A binder for this site on the archaeal phosphoribosylformylglycinamidine synthase subunit PurS had to cover a few exposed valine, leucine and tyrosine side chains set among lysines, arginines and acidic residues. The chemical problem was to bury the nonpolar surface while leaving the neighbouring charges either paired or in water.

Target sequence: MVKAKIYIFMRPEYLNGAADSKKEDLIRNGFAEVKDVTQSKYIELELQSSKSRKSLERRVDEMCKGLLANKVYETYRFEIETR

Starting design, a minibinder of 94 residues: GLASVPKAERRAFLRAMLAAYRRFDRETSDLWGGSPEFERAFDRYVRTAERIYRAHPGVSRALEAEYGPKGLYVALFRFPSEASILRALRRLDQ

The predicted pose of the binder on its target:
Amino acid sequence: MVKAKIYIFMRPEYLNGAADSKKEDLIRNGFAEVKDVTQSKYIELELQSSKSRKSLERRVDEMCKGLLANKVYETYRFEIETR
Amino acid sequence: GLASVPKAERRAFLRAMLAAYRRFDRETSDLWGGSPEFERAFDRYVRTAERIYRAHPGVSRALEAEYGPKGLYVALFRFPSEASILRALRRLDQ
């Protein structure tokens, strides 16, 4: 069994007012040290495969590019944990 | 908004965006997400989209009247995939 941990972020050009609203709320409530707020999606996949690590990395990248993230307004990174 | 733009111009805009997206999709199919090569392909896509956006002044004026300088990114966000562009084209033909 192999686990893929996937982190998906909105591209900076598309950051909307939601992150700005959270930053404003934090500052308003006394957390003035907050310089920026970033929110992301997190996905875990359990994979049953005898493929090599390199082959699995390619497959997970294809899953992200094709389905899990939108390459126009999101970026992503992932880690693969064996065992 | 965009509904006030003549159908012929909206169709031409969407067809140009479809071609630009398909090129971007082909260029990135063999690239690792987040790689420098991937991001350069994305930058080319954005520059192409800007040229298309500016070449369709009914579209760009309509979006900029509502969203100001963010109009280009609103257009990109509304049509973020091949499927979304094809869906919009089909709706114009009804």

All structures and outcomes described here were predicted by a model, and none was measured experimentally.

In the starting model, binder helix 1 lay against target K65, K71 and V72, and the loop after it reached target E57, R58 and D61. Helix 2 met target R11 as well as K65, K71 and V72, while helix 4 and the following loop covered the area around target Y14 and Y73. Each trial was made on, and compared with, the best design so far, called the reference. The starting design was the first reference.

## Trial 1: T28R+F77D

For binding to the target, T28R+F77D was predicted to be very harmful. Binder T28 in helix 1 had hydrogen bonded to target K71 and, through its backbone, to K65, while F77 in helix 4 had rested against target Y14 and Y73. The variant could not be placed reliably and was dropped. An arginine beside lysines and a carboxylate against aromatic rings were both plausible causes.

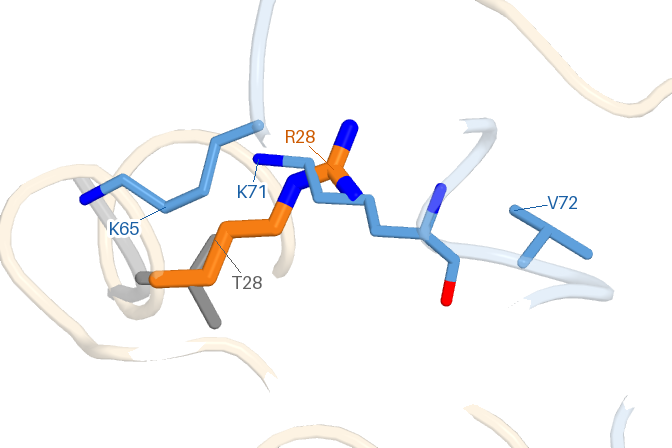
T28R laid onto the earlier pose near target K65, K71 and V72, with the old side chain gray, the new one orange and target residues blue. The close-ups each come from a single predicted structure, whose polar contacts are dashed; the text follows the consensus of the predictions, so the two can differ.

## Trial 2: F42E

Our model estimated that F42E greatly diminished binding, so the reference stood. Binder F42 in helix 2 had lain against target R11 and V72, and with glutamate no dependable complex emerged. Although glutamate can pair with arginine, that possibility apparently did not offset losing the ring and bringing a charge next to valine.

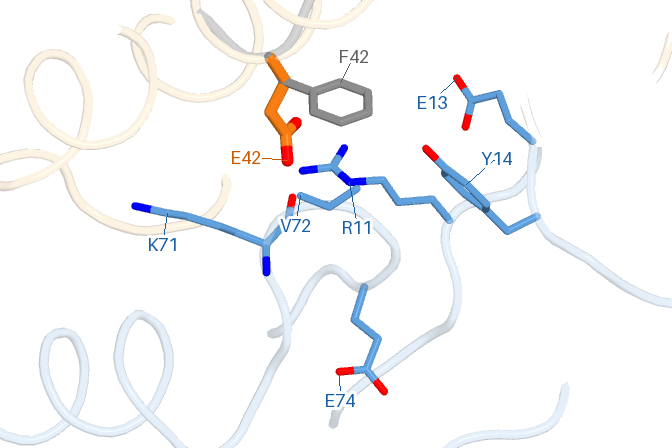
F42E laid onto the earlier pose, with target R11, V72 and their neighbours.

## Trial 3: F38L

Once F38L was made, the modelled interaction was severely undermined. Binder F38 in helix 2 had contacted target K65 and K71, whereas the leucine variant had no well-defined position on the target and was discarded. Since leucine is also hydrophobic, the lysines may have needed the reach or flat face of an aromatic ring.

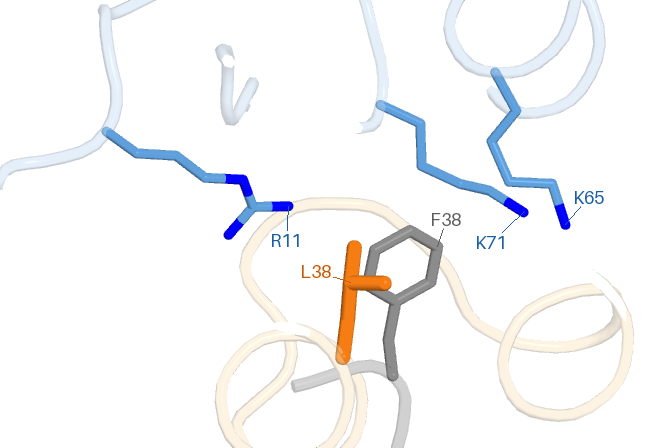
F38L with target R11, K65 and K71.

## Trial 4: F24Q+D25W

With F24Q+D25W, affinity was expected to decrease sharply. Both helix 1 residues had engaged target K71, F24 by packing and D25 through a salt bridge. The replacements probably deprived that lysine of both nonpolar cover and a countercharge, but the new complex was too uncertain to interpret. Neither was kept.

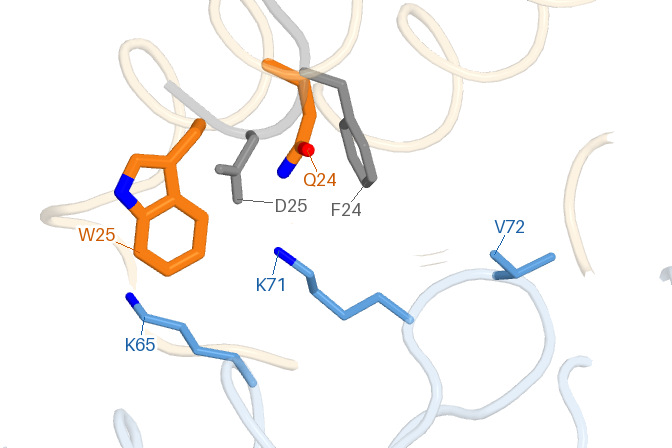
F24Q+D25W with target K65, K71 and V72.

## Trial 5: Y73H+P80A

With Y73H+P80A, the binder appeared in the model to bind more tightly, and this variant became the reference. Binder H73 in helix 4 sat against target E13 and Y14, as the tyrosine had. In the following loop, A80 kept proline's backbone hydrogen bond to target N70 and its packing against target V72 and Y73. The unchanged contacts did not explain the gain, and neither replacement could be credited alone.

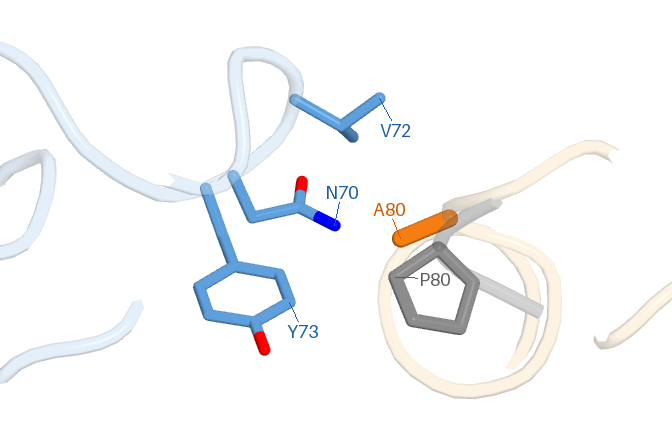
P80A with target N70, V72 and Y73.

## Trial 6: W32F+F77A

For predicted binding, W32F+F77A was beneficial, and both replacements were carried forward. In the loop after helix 1, binder F32 retained tryptophan's contacts with target E57, R58 and D61 and also reached target F78. Binder A77 still touched target Y14 but no longer met target Y73. The smaller ring at 32 may have fitted better, though its effect was not isolated. A large side chain at 77 was evidently dispensable in this combination.

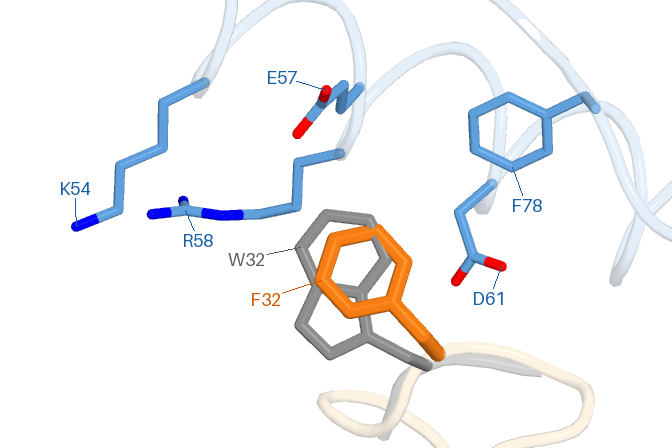
W32F with target K54, E57, R58, D61 and F78.

## Trial 7: G58R+L86A

Our model estimated that G58R+L86A left binding about the same. Binder positions 58 in helix 3 and 86 in helix 5 made no persistent contact with the target before or after, which probably explained the indifference. The reference was retained.

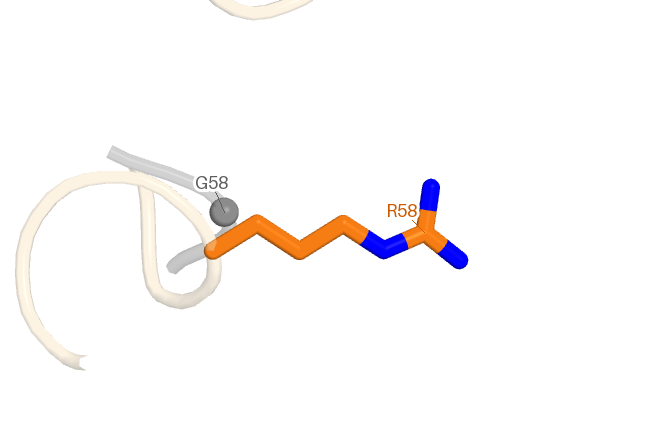
G58R in the binder, with no target residue close enough to be drawn.

## Trial 8: Y21W+F42E

Once Y21W+F42E was made, the computed interaction was badly weakened, and the pair was rejected. Binder Y21 in helix 1 and F42 had both covered target V72, with F42 also against R11. The variant found no reliable binding position. Because F42E alone had caused a large loss in trial 2, this result said little about tryptophan at 21.

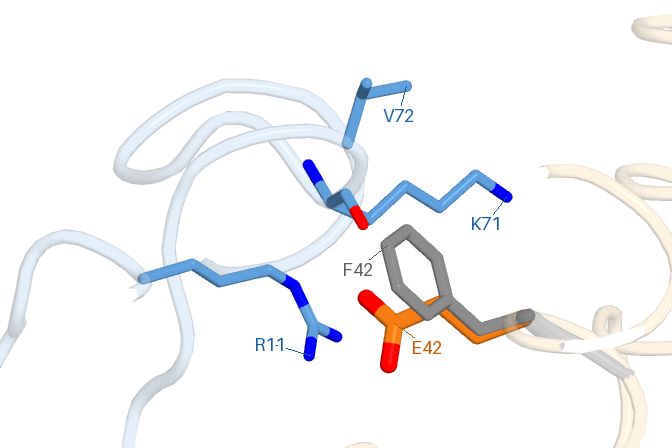
F42E laid onto the earlier pose, with target R11, K71 and V72.

## Trial 9: F24R+F38D

In the case of F24R+F38D, affinity was predicted to fall steeply. In the reference, both binder phenylalanines had leaned on target K71. Arginine could have repelled that lysine, and aspartate, despite its complementary charge, offered little packing surface. No trustworthy complex was available to check either idea, and the reference stayed.

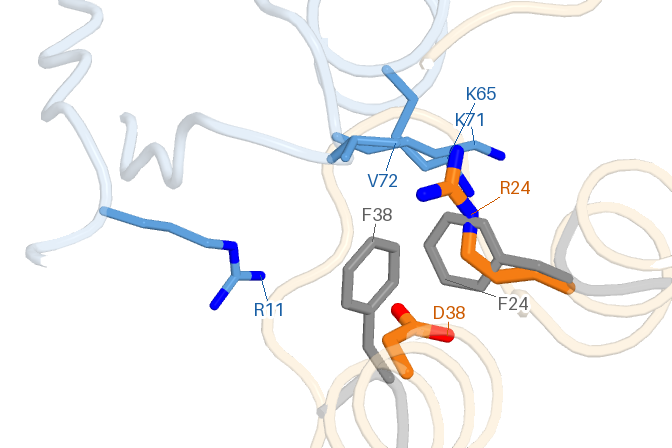
F24R+F38D laid onto the earlier pose, with target R11, K65, K71 and V72.

## Trial 10: Y21K+D25A

With Y21K+D25A, the binder was modelled as binding far less tightly, and the variant was set aside. Binder Y21 had covered target V72, and D25 had formed the salt bridge to target K71. The new arrangement was uncertain, but adding a positive charge while removing a negative one probably suited this lysine-bearing patch poorly. As in trial 4, the loss of D25 was not tested alone.

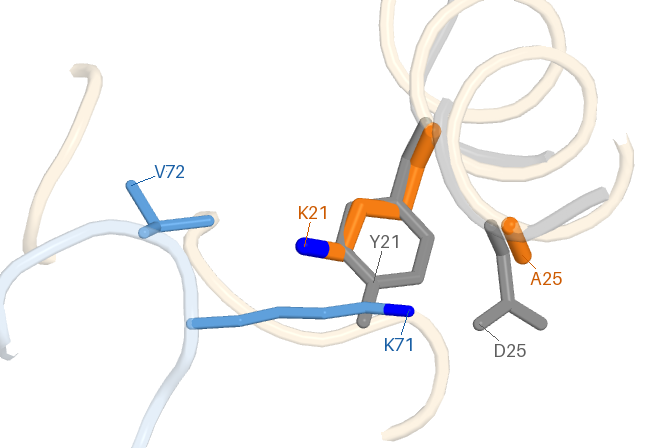
Y21K+D25A laid onto the earlier pose, with target K71 and V72.

## Trial 11: L31R

For binding to the target, L31R was computed to be highly detrimental and was not adopted. Binder L31, in the loop after helix 1, had hydrogen bonded to target K65 through its backbone. Arginine could in principle do the same, so that contact did not explain why the model failed to settle on a complex. Repulsion from K65 or an altered loop shape might have been responsible.

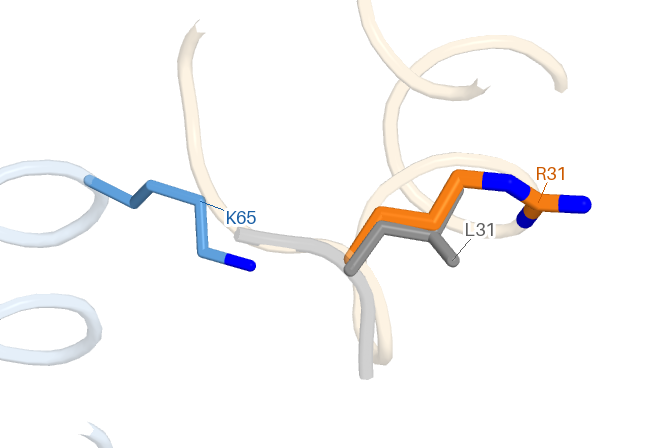
L31R with target K65.

## Trial 12: H73F

Our model estimated that H73F diminished binding, so histidine stayed. Both rings lay against target E13 and Y14, leaving no lost contact to account for the result. The smaller, polar imidazole may have been a better neighbour for the glutamate than a wholly nonpolar ring.

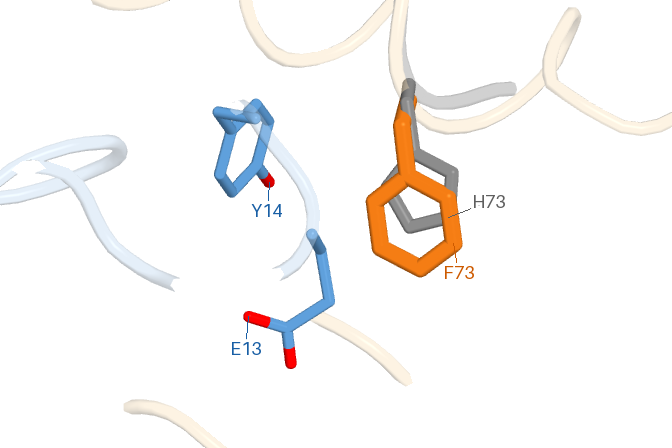
H73F with target E13 and Y14.

## Trial 13: F32V+Y45A

Once F32V+Y45A was made, the predicted interaction was strongly undermined. Binder F32 had spanned target E57, R58, D61 and F78, and Y45 in helix 2 had contacted target V72 in the reference. Shrinking both rings probably removed packing at two separate patches, though their shares of the loss were unknown. The variant could not be positioned with confidence and was dropped.

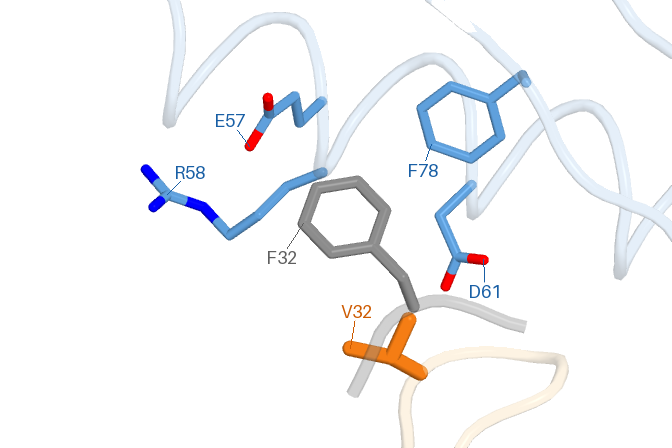
F32V with target E57, R58, D61 and F78.

## Trial 14: E39G

After E39G, affinity was expected to drop greatly, and the reference was kept. Binder E39 in helix 2 had formed a salt bridge with target R11, and the glycine variant gave no convincing complex. Glycine both removes the charge and tends to destabilize helices, so either effect could have contributed.

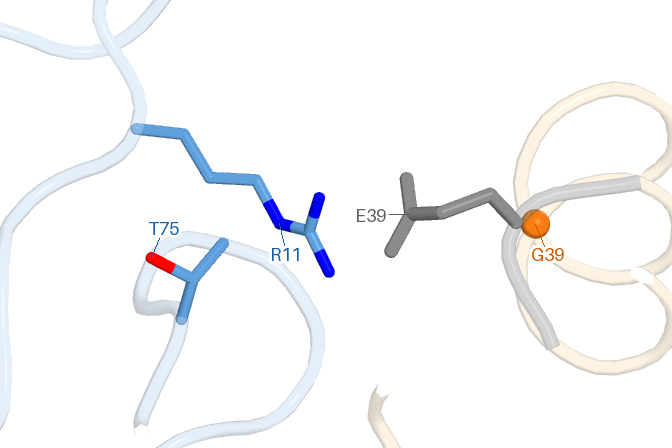
E39G with target R11 and T75.

## Trial 15: E39Q

With E39Q, the binder appeared in the prediction to bind much less tightly, so glutamate remained. The salt bridge to target R11 gave way to only a glancing contact. Glutamine is close to glutamate in size and is comfortable in a helix, which pointed to the missing negative charge as the common problem with both replacements at 39.

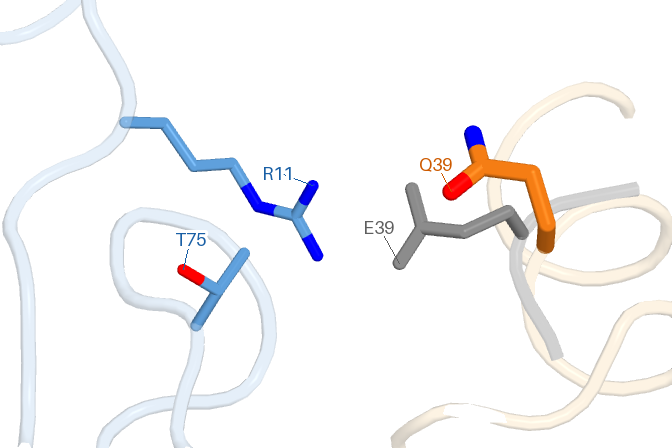
E39Q with target R11 and T75.

## Trial 16: F42H

For modelled binding, F42H was beneficial, and the variant became the reference. Binder H42 preserved the packing against target R11 and V72 and added hydrogen bonds to R11 and the backbone of V72. Elsewhere, binder F32 lost its contact with target F78. Histidine probably suited this spot because it supplied polar partners while keeping a flat ring, which glutamate had lacked.

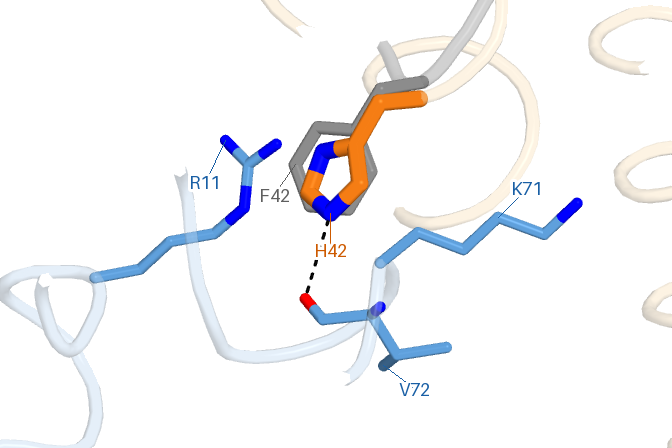
F42H with target R11, K71 and V72.

## Trial 17: K70E+H73P

Our model estimated that K70E+H73P reduced binding, and neither replacement was retained. In helix 4, binder K70 had only grazed target L15, and E70 was similarly marginal near target E13 and N16. Binder P73 kept histidine's contact with target Y14 but lost the one with E13. That loss, distortion of the helix by proline, or repulsion between binder E70 and target E13 could each have played a part.

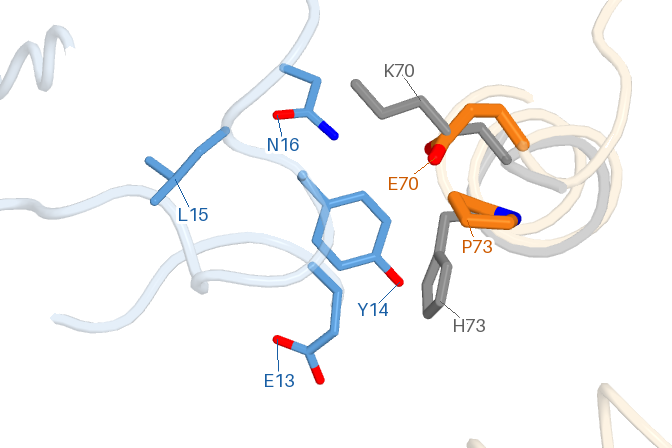
K70E+H73P with target E13, Y14, L15 and N16.

## The resulting design and the target's preferences

The best design was the reference from trial 16, carrying W32F+F42H+Y73H+F77A+P80A. It was predicted to bind far better than the starting design, and its interface was modelled with confidence.

Final sequence: GLASVPKAERRAFLRAMLAAYRRFDRETSDLFGGSPEFERAHDRYVRTAERIYRAHPGVSRALEAEYGPKGLHVALARFASEASILRALRRLDQ

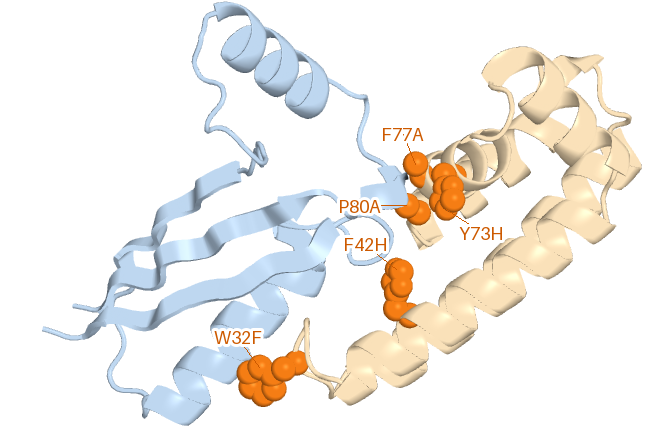
The whole final complex, with the target pale blue, the binder pale orange and the side chains that differ from the start as orange spheres.

The predictions favored a binder that surrounded target R11, K71 and V72 with rings and well-placed acids. Single replacements gave the clearest evidence: binder position 38 preferred phenylalanine to leucine against K71, position 39 needed a negative charge for R11, and position 42 did best with histidine, which both packed and hydrogen bonded. Paired replacements supported, less directly, keeping binder F24 and D25 at target K71, and Y21 and Y45 at target V72.

Around that centre, the predictions favored an aromatic residue at binder position 32 and leucine at 31, in a loop whose backbone bonded to target D61, K65 and Y76. Histidine was preferred at binder position 73, beside target E13 and Y14, and alanine sufficed at 77 and 80. The changes to avoid were trading the central rings for charged or smaller aliphatic side chains, neutralizing the salt bridges, adding positive charge near target K65 and K71, and placing phenylalanine or possibly proline at binder position 73.